# A minibinder on the helix and strand edge of a Thermococcus toxin

The starting design was a 78-residue minibinder that lay across a helix and an adjoining strand of its target, a toxin from Thermococcus. All structures and binding effects described here came from computation, and none was measured.

Target sequence: MNPYQLMKLIHSKNVEFIETVHFQNRLAGRDIPHDWIRRVFTNPQGIVGIIQQDEIGEKFLLYYSLDGDKDLVIVVKARQFKSKVRLTLITAYLQEKRRRMREDGK

Starting design: NKKVELRLEFVRNALEVLEIVGSSKKTKRLVKRIRKRIARAVKKMSDEELLKELKKLEKIVNKALRKYGVFIIVPRSQ

Folding the sequences together gives this model.
Amino acid sequence: MNPYQLMKLIHSKNVEFIETVHFQNRLAGRDIPHDWIRRVFTNPQGIVGIIQQDEIGEKFLLYYSLDGDKDLVIVVKARQFKSKVRLTLITAYLQEKRRRMREDGK
Amino acid sequence: NKKVELRLEFVRNALEVLEIVGSSKKTKRLVKRIRKRIARAVKKMSDEELLKELKKLEKIVNKALRKYGVFIIVPRSQ
């Protein structure tokens, strides 16, 4: 799967997602409200970026813009089947918006 | 050609993302223009020429996505 295709599937609501106990513990330990995770997938207009982390297209970072200077970053493993994608939510964290990927440095 | 087919898929999917996040008439005209360029290129260009054209078009679409504040990163080996 490529990140353009993943963005399309999220916006068309062709996503199933799975939260593990590990993921839930990570949210609690970082004081991340669980409903922010739901918001990413119910209101995907806030997704500002997708980074493919691996060569085979199974691991991605999703960047969701929050109010203020932070993004919610969600690490997912993606498995496509038919016209849908199943996302296993691995972890999530907050990151300063200034740390987003930048293409043209010097 | 497998490289051409992969790059064509990337550009087509990137255009769909741009239609989703962009709402202006200017964006809609850009998408329509790029789709026409793809159709002409597929019909007229060799595989080597087409691959260069598709990479150029992908850069144009990504630049437009960044104007809407959206970034999408693919590993360079793709």
């Amino acid at each position: 799967m490529n990140p353009y295709q993943l963005m399309k599937l999220i916006h068309s609501k062709n996503v199933e997602f799975i939260e593990t106990v590990h993921f839930q513990n990570r949210l609690a330990g970082r004081d991340i409200p669980h409903d922010w995770i739901r918001r990413v997938f119910t209101n995907p207009q806030g997704i500002v970026g997708i980074i493919q982390q691996d060569e085979i297209g199974e691991k991605f970072l999703l960047y969701y813009s929050l109010d203020g200077d932070k993004d919610l970053v969600i690490v997912v493993k993606a498995r496509q089947f038919k016209s849908k994608v199943r996302l296993t939510l691995i972890t999530a964290y907050l990151q300063e918006k200034r740390r987003r990927m930048r293409e043209d440095g010097k | 050609n497998k490289k051409v087919e992969l790059r064509l898929e990337f550009v087509r999917n990137a255009l769909e993302v741009l239609e989703i996040v962009g709402s202006s008439k200017k964006t809609k005209r850009l998408v329509k223009r790029i789709r026409k360029r793809i159709a002409r290129a597929v019909k007229k260009m060799s595989d080597e020429e087409l691959l260069k054209e598709l990479k150029k078009l992908e850069k144009i679409v990504n630049k437009a996505l960044r104007k809407y504040g959206v970034f999408i990163i693919v590993p360079r080996s793709q």

The binder's first helix ran along target Tyr4, Met7, Lys8 and His11, while its third helix hydrogen-bonded to the same tyrosine. A short binder strand, Phe71 to Ile73, paired with the backbone of target Val48, Ile50 and Gln52. Each step altered the parent sequence, the best design up to that point, and was compared with it.

## The helices and the strand

Step 1 was F10W/I73T. Binder Phe10 had rested on target Asn2 and Tyr4, while Ile73 paired with the target strand and lay against its Ile51. Predicted affinity fell sharply, and no reliable pose emerged. Tryptophan may have been too bulky, or threonine too polar for its hydrophobic neighbour; the two could not be separated.

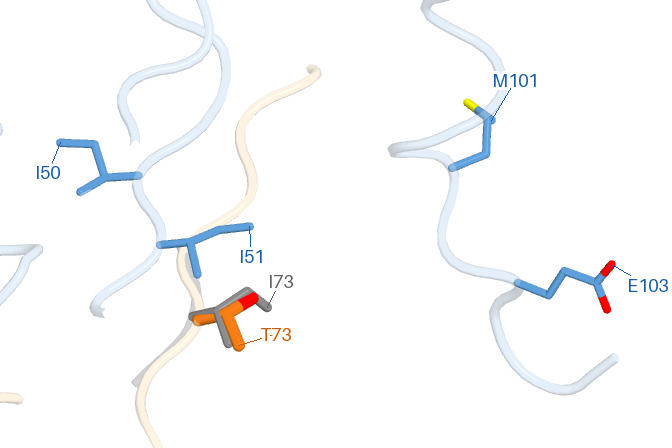
I73T beside target Ile50, Ile51, Met101 and Glu103, with the old side chain gray, the new one orange and target residues blue. In every panel, a dashed line is a polar contact in that particular model; the discussion ignores those that don't recur across predictions.

Step 2, I20V, shortened a binder side chain that lay against target Lys8 and His11. The predicted effect was strongly negative, leaving the binder's placement uncertain. Valine has just one carbon fewer, which suggested that isoleucine's full reach mattered here.

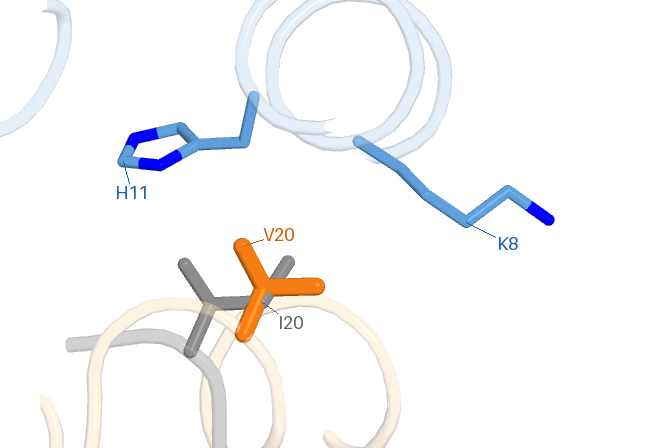
I20V with target Lys8 and His11.

Step 3, E16S/I20Y, changed the same isoleucine along with binder Glu16, which had formed a salt bridge to target Lys8. This variant was predicted to bind far more weakly and had no dependable pose. Serine removed the charge, and tyrosine may have fitted poorly in isoleucine's place.

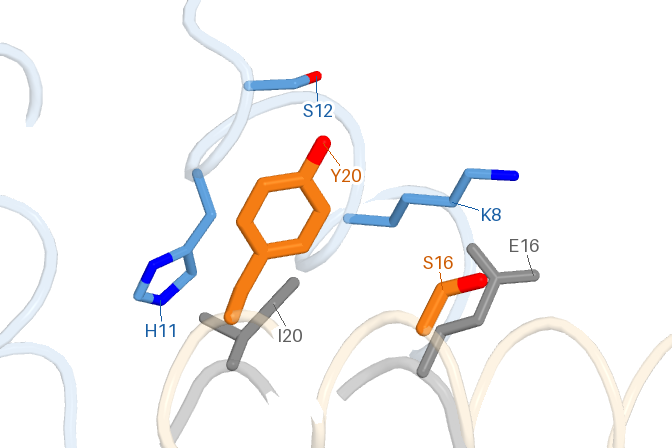
E16S/I20Y near target Lys8, His11 and Ser12.

Step 4 was F10Y/V74F, replacing the binder ring on target Asn2 and Tyr4 and the valine on target Pro3. The pair was predicted to impair binding severely, and the complex could not be modelled with confidence. Both swaps added bulk near the start of the target helix, so crowding was plausible.

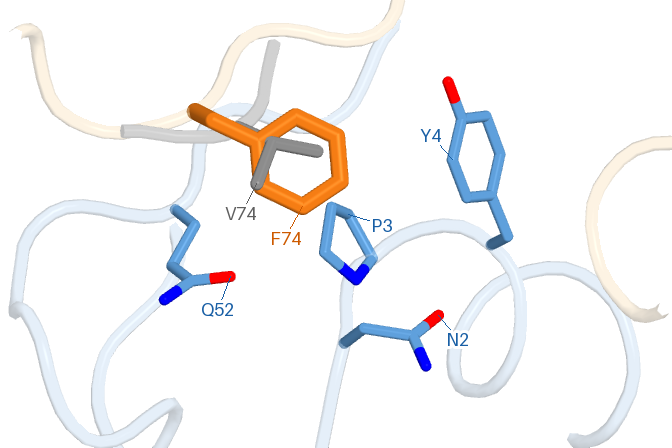
V74F among target Asn2, Pro3, Tyr4 and Gln52.

In step 5, N62F/I72A, binder Asn62 had hydrogen-bonded to target Tyr4, and Ile72 had covered target Pro3 and Tyr4. Predicted affinity dropped steeply, with no trustworthy pose. Phenylalanine could not supply that hydrogen bond, and alanine probably left a hollow beside the tyrosine. Either might have been enough.

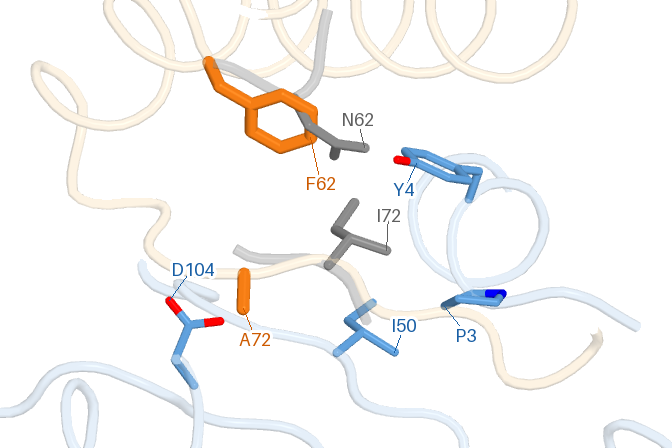
N62F/I72A with target Pro3, Tyr4, Ile50 and Asp104.

## The charged rim and the paired strands

Step 6, E16R/R66F, altered the binder's salt bridges, from Glu16 to target Lys8 and from Arg66 to target Glu103. It was predicted to be very damaging, and no convincing complex formed. Arginine would have set a positive charge against the lysine, while phenylalanine offered the glutamate no countercharge.

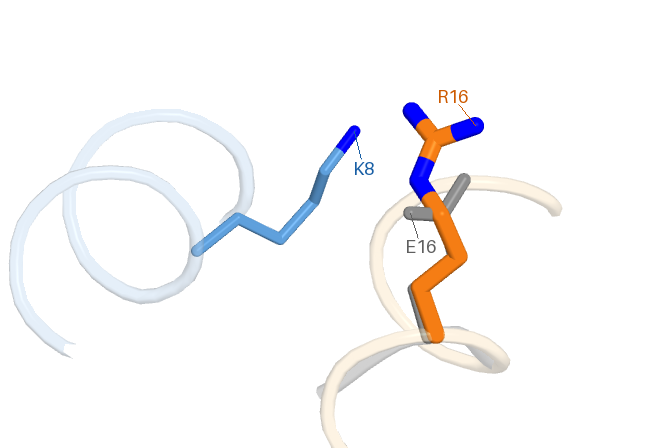
E16R near target Lys8, with the variant laid onto the parent's pose.

Step 7 was E16D/K63R. Binder Glu16 had bridged to target Lys8, whereas binder Lys63 had no persistent target contact. Predicted affinity rose, and both swaps entered the parent sequence. Aspartate kept the salt bridge, and Arg63 remained out of steady contact. A shorter acid may have held the lysine with less flexibility, but neither swap was tested alone.

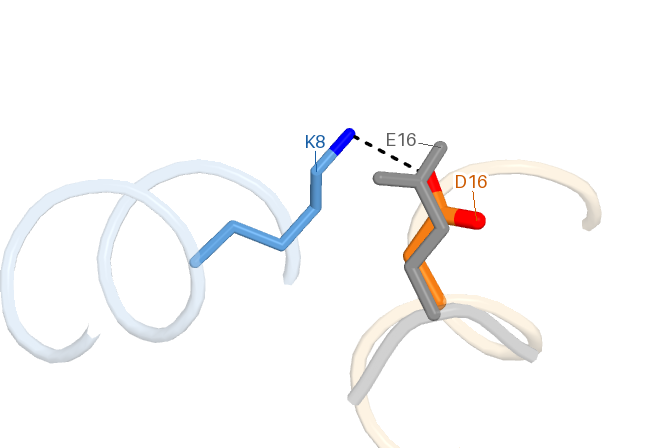
E16D facing target Lys8.

In step 8, E9Q/I73R, binder Glu9 had only grazed target Asn2 and Gln5. Ile73, besides pairing with the strand, had leaned on target Ile51 and Asp104. The predicted effect was large and negative. Gln9 stayed marginal, while Arg73 kept the pairing and the Ile51 contact, lost Asp104 and hydrogen-bonded to the backbone of target Glu103. That bond perhaps failed to compensate for losing a branched hydrophobic side chain.

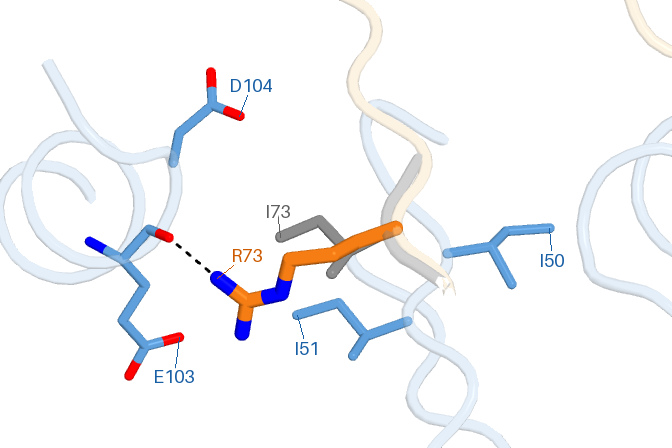
I73R with target Ile50, Ile51, Glu103 and Asp104.

Step 9 was E58D/F71Q. Binder Glu58 had hydrogen-bonded to target Tyr4; Phe71 had paired with the strand and nestled among target Val48, Gly49, Ile51, Tyr63 and Arg100. Much weaker binding was predicted, without a credible pose. Glutamine probably covered that patch poorly, and the shorter aspartate may have missed the tyrosine.

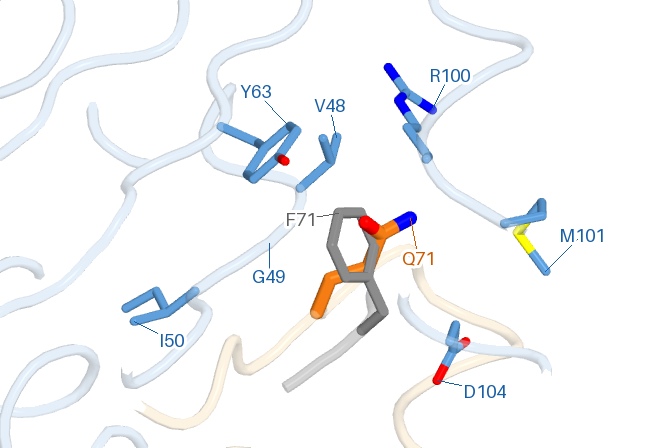
F71Q, laid onto the parent's pose, near target Val48, Gly49, Tyr63 and Arg100.

## Around the target's Tyr4

Step 10 was N13S/V74P. Binder Asn13 had touched target Tyr4, Gln5 and Lys8, hydrogen-bonding to the lysine, and Val74 had rested on target Pro3. The variant was predicted to bind more tightly and became the parent sequence. Ser13 retained only Tyr4, and Pro74 merely brushed target Pro3, Tyr4 and Gln52. These sparser contacts did not explain the gain, though serine may have eased crowding or proline stiffened the loop.

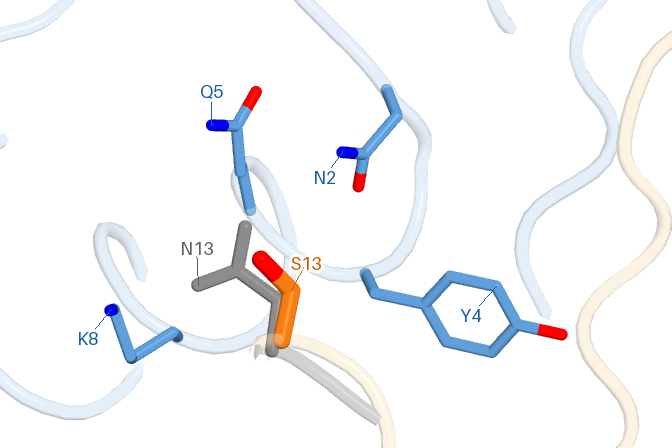
N13S with target Asn2, Tyr4, Gln5 and Lys8.

Step 11, S13V, replaced that serine on target Tyr4. Predicted affinity fell. Valine touched target Gln5 as well as Tyr4, so the extra contact brought no benefit. Its branched shape may have suited the space, or the binder helix, less well than serine.

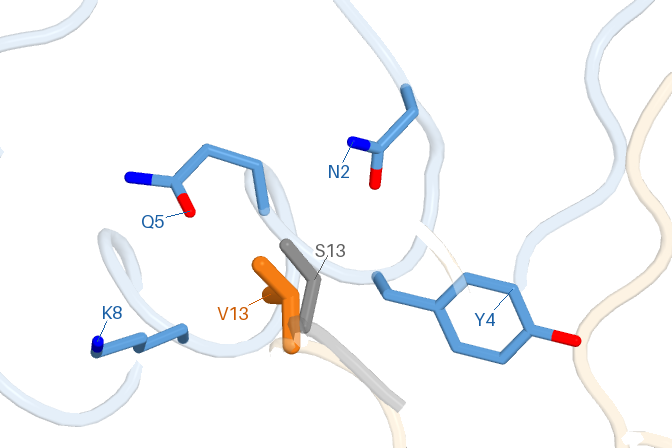
S13V beside target Asn2, Tyr4, Gln5 and Lys8.

Step 12, A14F, enlarged the binder alanine that sat against target Tyr4. It was predicted to impair binding greatly, and the pose became unreliable. There was probably room for a methyl group here but not for a ring.

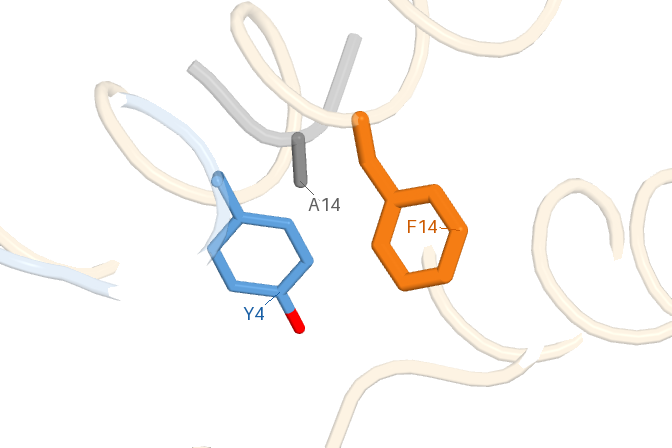
A14F next to target Tyr4.

Step 13, I72V/I73A, trimmed the binder strand, where Ile72 had covered target Pro3, Tyr4 and Met7, and Ile73 had lain on target Ile51. Predicted affinity fell a long way. Val72 lost Met7, although Ala73 kept the backbone pairing and the Ile51 contact, and binder Val21 now reached target His11. The smaller side chains likely buried too little hydrophobic surface.

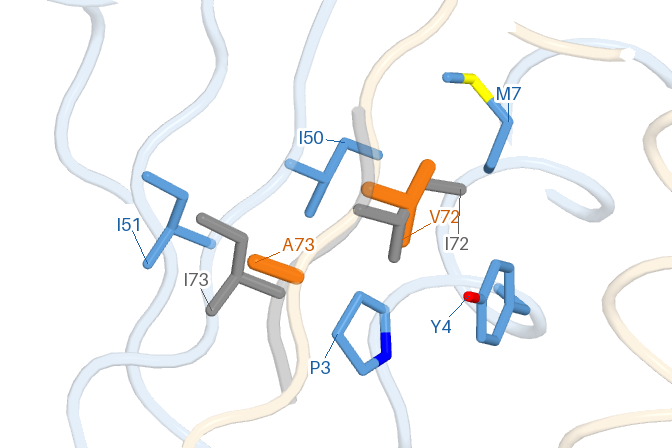
I72V/I73A with target Pro3, Tyr4, Met7, Ile50 and Ile51.

## The C-terminal loop and the first helix

Step 14, R76W, changed a binder loop residue with no lasting target contact. The swap was predicted to be highly advantageous and joined the parent sequence. Trp76 made no steady contact either, but binder Phe10 now also reached target Pro3. Tryptophan may have acted indirectly by settling the loop, although the contacts hardly explained so large a gain.

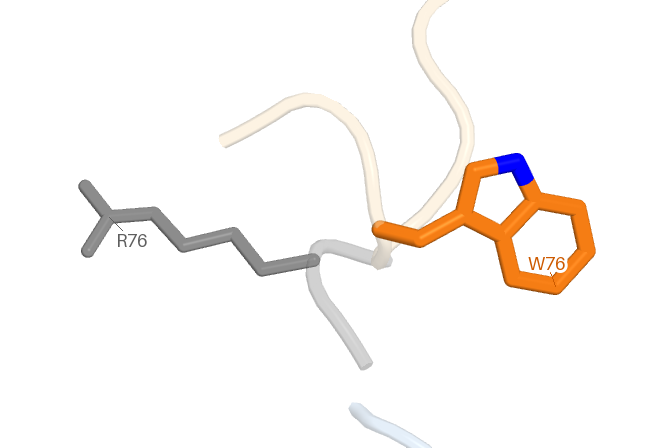
R76W, with no target residue close enough to be drawn.

Step 15, F10V, removed the binder ring from target Asn2, Pro3 and Tyr4. It was predicted to be tolerated, with essentially no change, and the parent sequence stayed. Val10 kept Asn2 and Tyr4, binder Ser13 gained target Gln5, and binder Asn62 stopped packing against Tyr4. Neither the ring nor its Pro3 contact appeared essential.

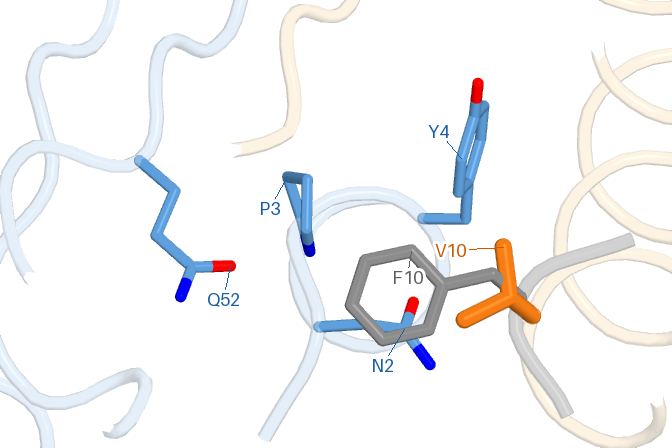
F10V among target Asn2, Pro3, Tyr4 and Gln52.

Step 16 was P75V/Q78Y. Binder Pro75 had rested on target Gln52, while Gln78 no longer held any steady contact. The predicted effect was negative. Val75 kept that contact, added a backbone hydrogen bond to Gln52 and reached target Asp54 and Glu55; Tyr78 stayed unengaged. Target Pro3 gained binder Pro74 but lost Phe10. Losing proline's rigidity may have outweighed the new contacts.

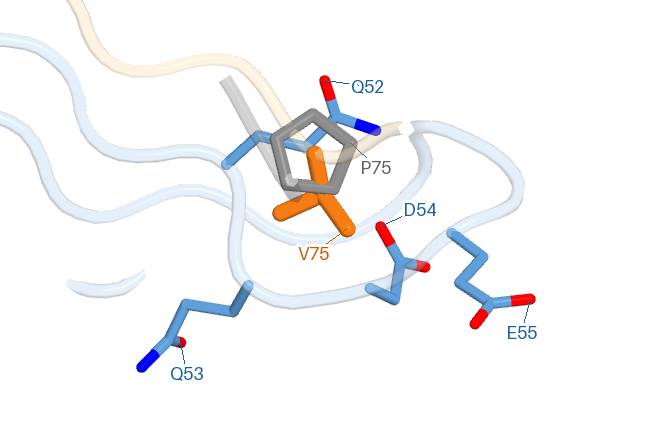
P75V along target Gln52, Gln53, Asp54 and Glu55.

Step 17, F10Q/S13Y, changed binder Phe10, on target Asn2, Pro3 and Tyr4, together with Ser13, also on Tyr4. The variant was predicted to bind far more weakly and could not be placed reliably. Tyrosine may have overfilled position 13, or glutamine may have been too polar at position 10.

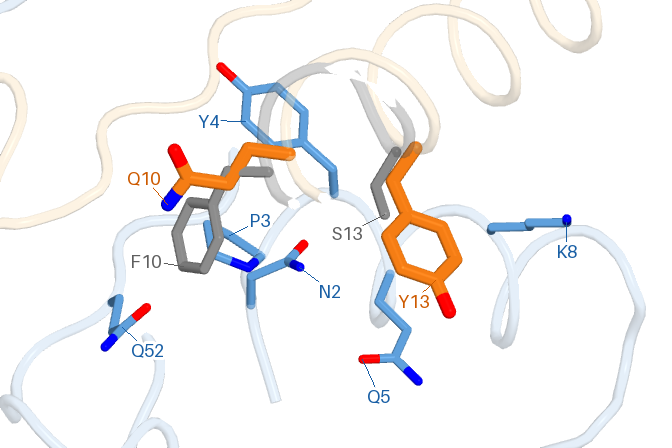
F10Q/S13Y near target Asn2, Pro3, Tyr4, Gln5, Lys8 and Gln52.

## The whole interface

The best design came from step 14 and carried N13S/E16D/K63R/V74P/R76W. It had a confidently modelled interface and was predicted to bind far more tightly than the start.

Final design: NKKVELRLEFVRSALDVLEIVGSSKKTKRLVKRIRKRIARAVKKMSDEELLKELKKLEKIVNRALRKYGVFIIPPWSQ

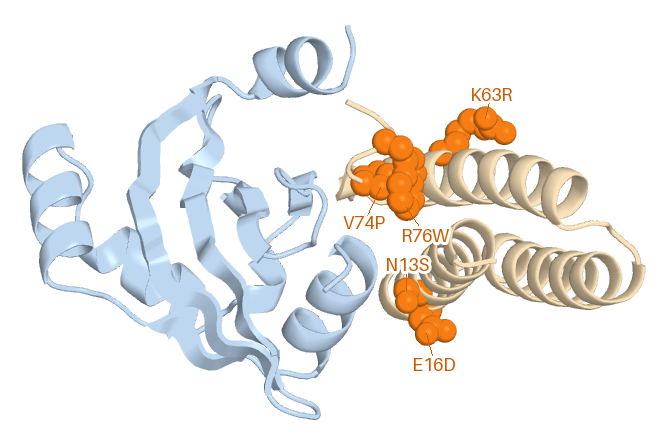
The final complex, with the target pale blue, the binder pale orange and the changed side chains as orange spheres.

The predictions favored a close fit around target Tyr4: small side chains at binder positions 13 and 14, a hydrophobic one at 10, and hydrogen-bond partners at 58 and 62. Binder Val17, Leu65 and Ile72 completed that enclosure. Further along the target helix, they favored an acid at binder 16 for Lys8 and isoleucine at 20 for Lys8 and His11.

At the target strand, the preferred designs kept backbone pairing backed by binder Phe71, Ile72 and Ile73, with Arg66 bridging to a nearby target acid, Asp104 in the final model. In the binder loop they had prolines at 74 and 75 and tryptophan at 76. Many of these preferences rested on paired swaps and remained tentative. The predictions argued for avoiding bulk beside target Tyr4, positive charge opposite its Lys8, and smaller or polar replacements for the binder's interface isoleucines and Phe71.